Refining a minibinder against a viral protein

The target is a nucleotide modification associated domain-containing protein from a prokaryotic dsDNA virus: MTDQTFHTALKEMAELHDKKNLDYGTDEDPFANVRASEEFGIPAWLGAIVRANDKMSRLKTFAKKRQLANESVEDSLLDLANYAVIALVLYRQAEAIHGREAPEVNG

The starting design is an 87-residue minibinder: SSEEMIKLLKKLKPKLGSKETKEIVDEIIDYIKKNDIDNPKVKQLVDQLDNNVLIMKLVKGDPEKMKKGKEKASKLIDKIYELVKNN

Structure prediction before any mutation:
Amino acid sequence: MTDQTFHTALKEMAELHDKKNLDYGTDEDPFANVRASEEFGIPAWLGAIVRANDKMSRLKTFAKKRQLANESVEDSLLDLANYAVIALVLYRQAEAIHGREAPEVNG
Amino acid sequence: SSEEMIKLLKKLKPKLGSKETKEIVDEIIDYIKKNDIDNPKVKQLVDQLDNNVLIMKLVKGDPEKMKKGKEKASKLIDKIYELVKNN
Repeated sequence: MTDQTFHTALKEMAELHDKKNLDYGTDEDPFANVRASEEFGIPAWLGAIVRANDKMSRLKTFAKKRQLANESVEDSLLDLANYAVIALVLYRQAEAIHGREAPEVNG
Repeated sequence: SSEEMIKLLKKLKPKLGSKETKEIVDEIIDYIKKNDIDNPKVKQLVDQLDNNVLIMKLVKGDPEKMKKGKEKASKLIDKIYELVKNN
């Protein structure tokens, strides 16, 4: 019997995200590290995907060797999930800037 | 924690290009150990260095972006060194 639900996991993800923001202090932009990719011509949402891919690589190593501790697997899964959500937020922000439909009709 | 930062720095050290840079990272690790440093600003910079290494892997085929990545890594390491030395 399990009490674990999808909704409970989402709460854990949000708590981990909030904890990491507190640990890094009062940065004006909570996504500043992810946005570093923009200096290299890479959109910020892809910067988040780069971080997510690193977590996926850890999981692939576990699948091959079956040697990683369960806590390491769970941490990697939570990080992967949070980076995917961060990528979604950043993608939506970029689309909102470029998503204007029609020019001014007064012309 | 100081232990998590040391573990991450040891992971990053072999991915850095120059012997001089690796030696500076060793000094950073020594300062963190000796003074049990758990400074949020140091943690932030170490995470930025880790992120920069990941981006460099992505842009590996672009010489100009690789040069920029190496320069940024060097500046991050210098900032970390200054903070841990003066802590």

The site is mostly helical. Binder helix 3 runs past target Y24, N33, R51 and D54 to a largely nonpolar patch at A36, S37, F40 and I42, while helix 4 meets target E39 and F40. All structures and changes in binding here are predictions, with nothing measured. Each variant is built on the working design, the best so far, and compared with it.

What happens with D47P+L54V, both in binder helix 3? Result: a large predicted loss. D47 lies against target Y24, hydrogen-bonds to N33 and forms a salt bridge with R51, while L54 packs against target R51 and D54. The variant has no reliable placement. Proline and valine both suit helices poorly, so either could be responsible.

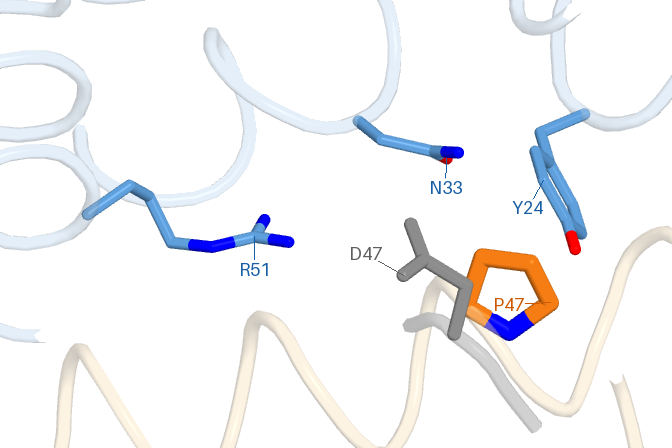
D47P beside target Y24, N33 and R51, with the old side chain gray, the new one orange and target residues blue. Here and below, any dashes link polar atoms that lie close in one sampled model; some don't hold up in repeat predictions, and the text doesn't count them.

How does D50S, one turn along from D47, compare? Result: predicted binding is about the same. The aspartate only grazes target R51 and serine finds no lasting partner, so this charge seems to contribute little.

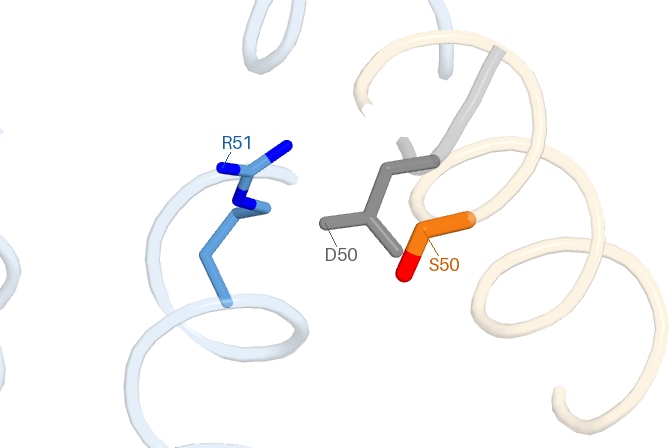
D50S near target R51.

What about N51I, midway along helix 3? Result: it ranks far lower. Binder N51 hydrogen-bonds to the backbone of target N33 and to R51, nestling against both. Isoleucine's side chain cannot make those bonds, which may be why no dependable complex emerges.

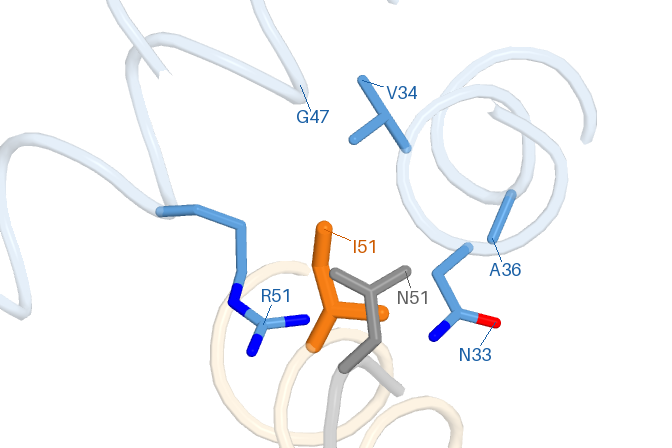
N51I among target N33, A36 and R51.

Where does L54V+K72L land? Result: it is a much poorer predicted binder, with an uncertain pose. The mutations shorten the side chain resting on target R51 and D54 and remove the helix 4 charge paired with target E39. L54V now appears in two large losses, though never alone, so it remains only a suspect.

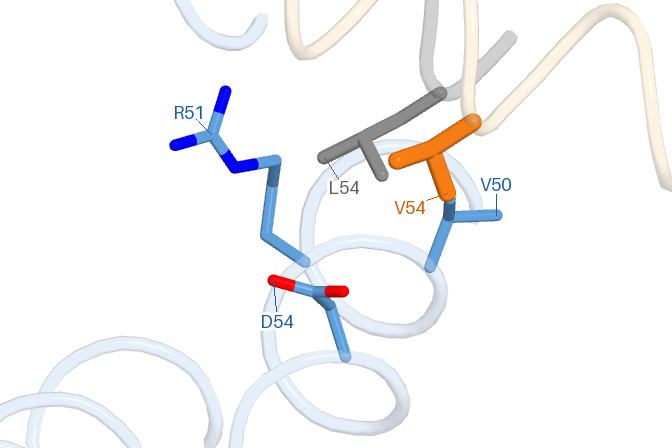
L54V beside target V50, R51 and D54.

What do the aromatic rings of Q48Y+N51W do? Result: the ranking is far worse. Binder Q48 only brushes target N33, but N51 is closely hydrogen-bonded there, and the variant cannot be placed with confidence. As with isoleucine, losing the small amide is a plausible cause, although Q48Y may contribute.

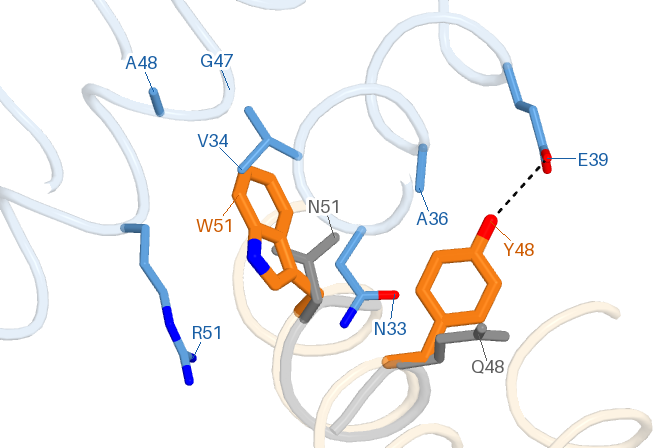
Q48Y+N51W near target N33, A36 and R51.

And Q48T on its own? Result: a predicted loss, again without a trustworthy pose. The glutamine's faint contact with target N33 does not explain this. Perhaps the branched threonine unsettles helix 3 between D47 and N51.

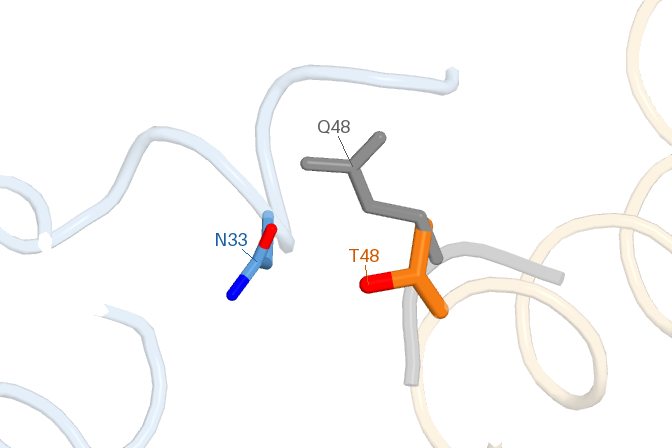
Q48T near target N33.

How does D47N fare, trading an acid for its amide? Result: it ranks lower, and its placement is doubtful. Asparagine keeps the size and can still hydrogen-bond, but cannot form a salt bridge with target R51. That suggests the charge matters.

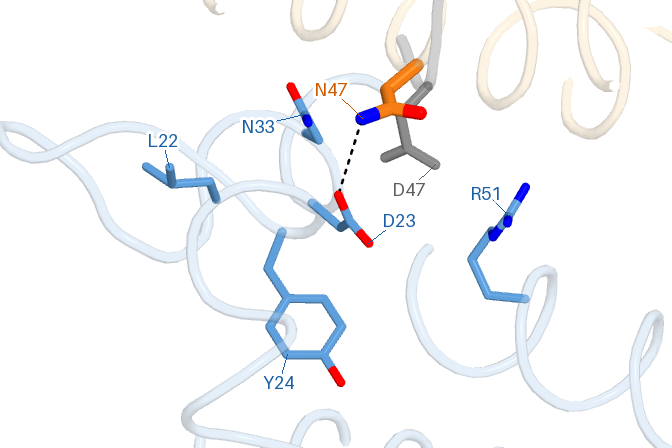
D47N beside target Y24, N33 and R51.

What follows from D50Y+I55L, both in helix 3? Result: a predicted gain, and this becomes the working design. Where aspartate hardly reached the target, Y50 packs against D54 and hydrogen-bonds to D54 and R58. L55 covers target A36, S37 and F40, as isoleucine did.

Elsewhere, binder K22 and D26 form salt bridges with target D54 and R58, although K22 also nears the like-charged R58. Binder N51 loses its bond to target R51, and K68 slips from target E39. Tyrosine's reach is an appealing explanation, but neither mutation is tested alone.

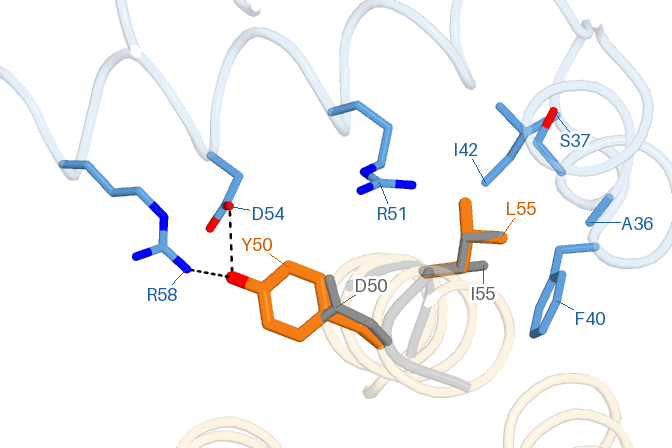
D50Y+I55L with target A36, S37, F40, D54 and R58.

What does K68H do in helix 4? Result: it is a better predicted binder and is carried forward. The lysine by now scarcely meets target E39, whereas histidine hydrogen-bonds to it and packs against E39 and F40. A compact polar ring seems to suit an acid beside an aromatic residue, even though binder K43 leaves target Y24.

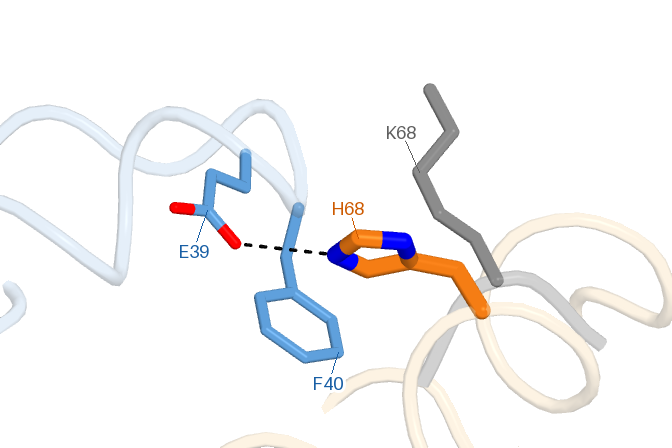
K68H beside target E39 and F40.

What if position 50 changes again, with Y50R? Result: the ranking hardly moves, so tyrosine stays. Arginine still packs against target D54 and replaces the hydrogen bond with a salt bridge, while binder D30 pairs with target R58. The arginine's own closeness to the positive R58 may cancel any benefit.

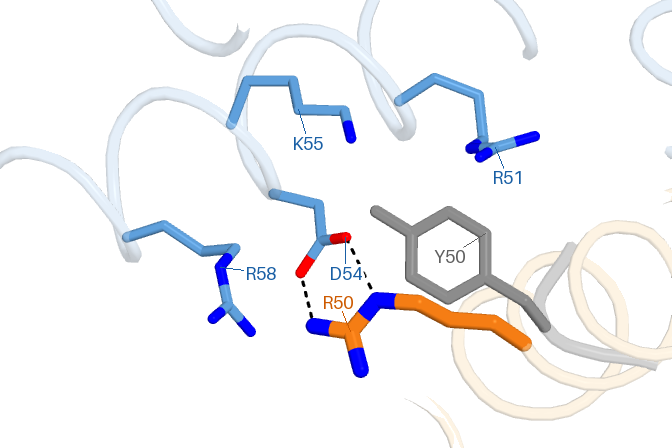
Y50R near target D54 and R58.

How does M56Y+K65L, spanning helices 3 and 4, compare? Result: it ranks worse. Binder M56 only skims target F40, and tyrosine makes no stable contact. L65 still rests on F40 but lacks the lysine's hydrogen bond to its backbone. Packing also disappears between binder H68 and target E39 and F40, and between binder N51 and target R51. The lost bond may matter, but the mutations cannot be separated.

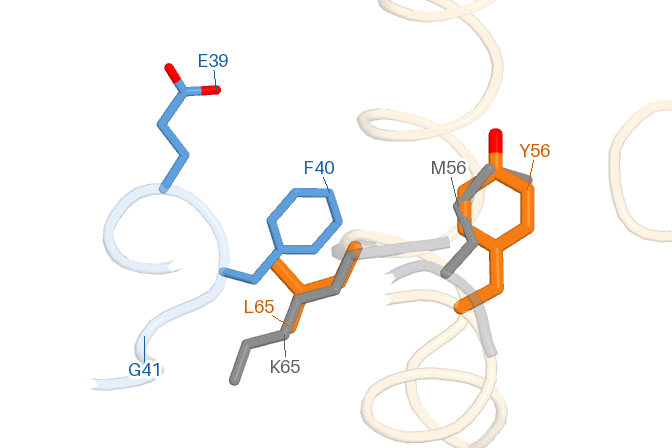
M56Y+K65L near target E39, F40 and G41.

What about K33L in helix 2? Result: no real predicted change. The lysine has no steady partner in this comparison, and leucine just reaches target loop residue N70, apparently too lightly to matter.

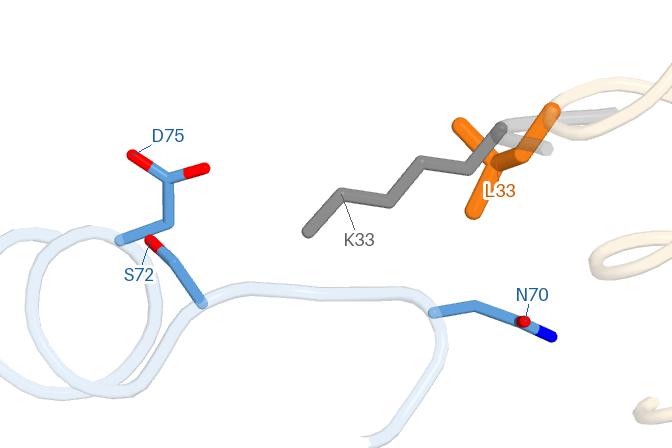
K33L near target N70.

How does the polar substitution L54Q perform? Result: a predicted loss. In the working design, leucine packs against target V50 and D54. Glutamine keeps only a glancing contact with V50, and binder N51 stops packing against target R51. A nonpolar side chain of leucine's reach probably fills this space best, which would also fit the valine variants.

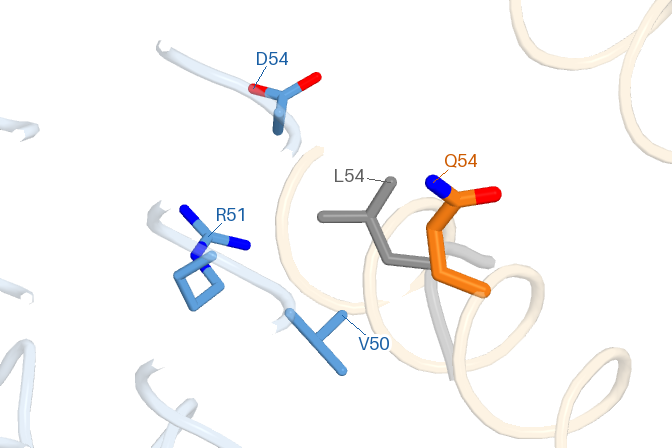
L54Q beside target V50, R51 and D54.

What comes of the charge reversal E71K in helix 4? Result: it ranks about level. Neither side chain holds on to the target, and a new salt bridge between binder K11 and target D54 brings no evident advantage.

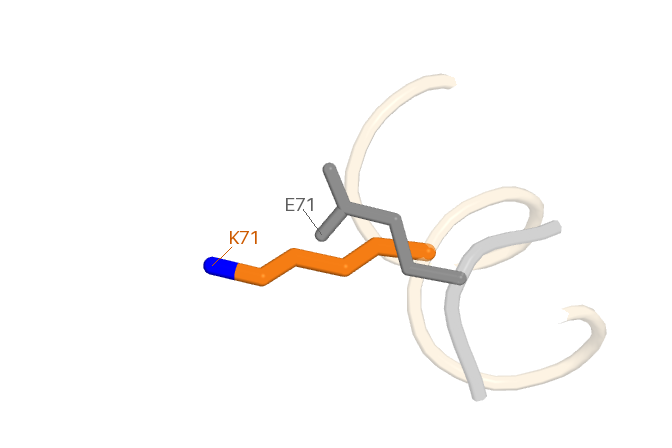
E71K, with no target residue close enough to draw.

Where does D26Q, in helix 2, come out? Result: it ranks higher and joins the working design. The aspartate's salt bridge with target R58 becomes a hydrogen bond from glutamine. That swap alone does not explain the gain, though a longer, neutral side chain may sit more comfortably here.

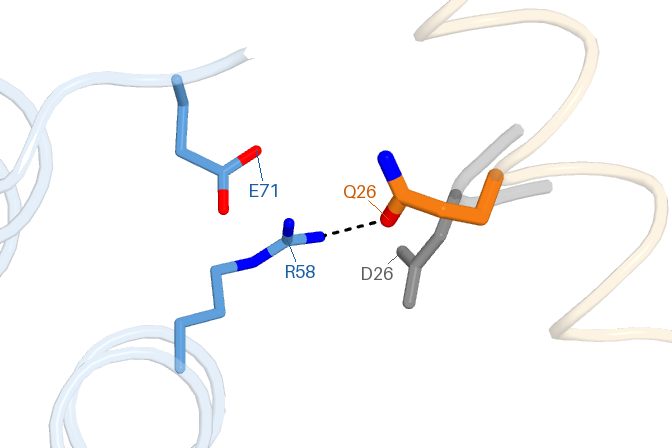
D26Q near target R58 and E71.

What do the conservative mutations D47E+Y50F bring? Result: a poorer predicted binder. E47 keeps the salt bridge with target R51 and packs against Y24, but loses the hydrogen bond to N33, as does binder N51. F50 still lies on target D54, yet has no hydroxyl to bond to D54 and R58. Either set of losses could account for the drop.

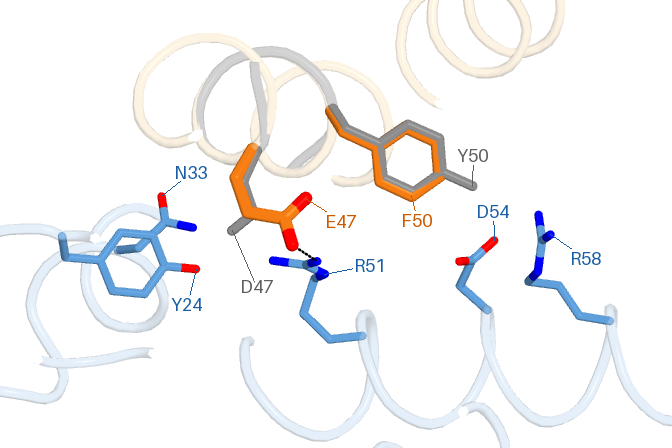
D47E+Y50F with target Y24, N33, R51, D54 and R58.

How does D30E, in helix 2, rank? Result: about the same, so aspartate stays. D30 rests against target N70, whereas glutamate lightly touches R58. Binder Q26 and Y50 lose their hydrogen bonds to R58, and N51 loses one to target N33. The contacts do not explain why this costs so little.

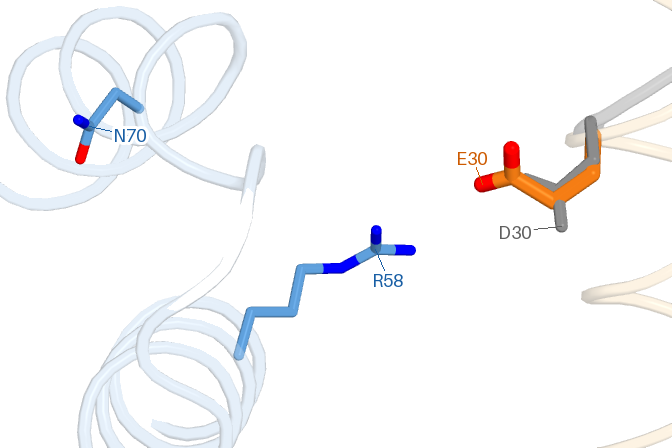
D30E near target R58 and N70.

The best design overall carries D26Q+D50Y+I55L+K68H. It shows a large predicted gain over the start and has a confidently modelled interface: SSEEMIKLLKKLKPKLGSKETKEIVQEIIDYIKKNDIDNPKVKQLVDQLYNNVLLMKLVKGDPEKMKHGKEKASKLIDKIYELVKNN

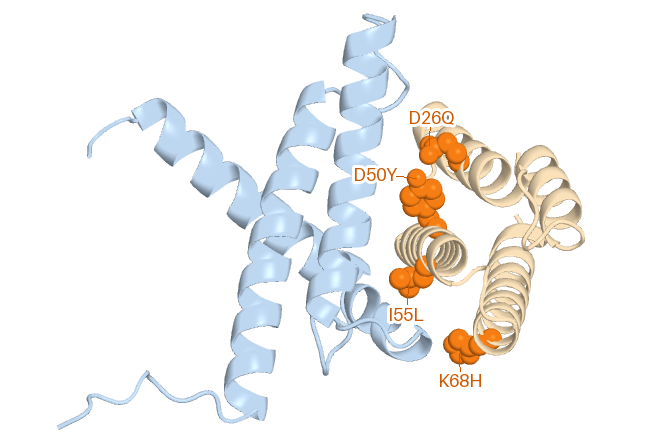
The final complex, target pale blue and binder pale orange, with side chains that differ from the start as orange spheres.

So what does this target want? The predictions favor a polar core on binder helix 3, with aspartate at 47 and asparagine at 51 facing target N33 and R51. Beside it they favor leucine at 54 against target V50 and D54, with L55, L58 and V59 covering the nonpolar patch around F40 and I42.

Toward target D54 and R58, the favored arrangement has a long polar side chain at binder position 50, tyrosine or arginine, and glutamine at 26. At target E39 and F40 it has histidine at 68, flanked by K65 and K72, although those lysines are only changed alongside other mutations.

The predictions argue against removing the charge at 47, placing threonine at 48, putting hydrophobic bulk at 51 or making 54 polar, and more tentatively against proline at 47 or valine at 54. The substitutions tried at binder positions 30, 33 and 71 make little predicted difference.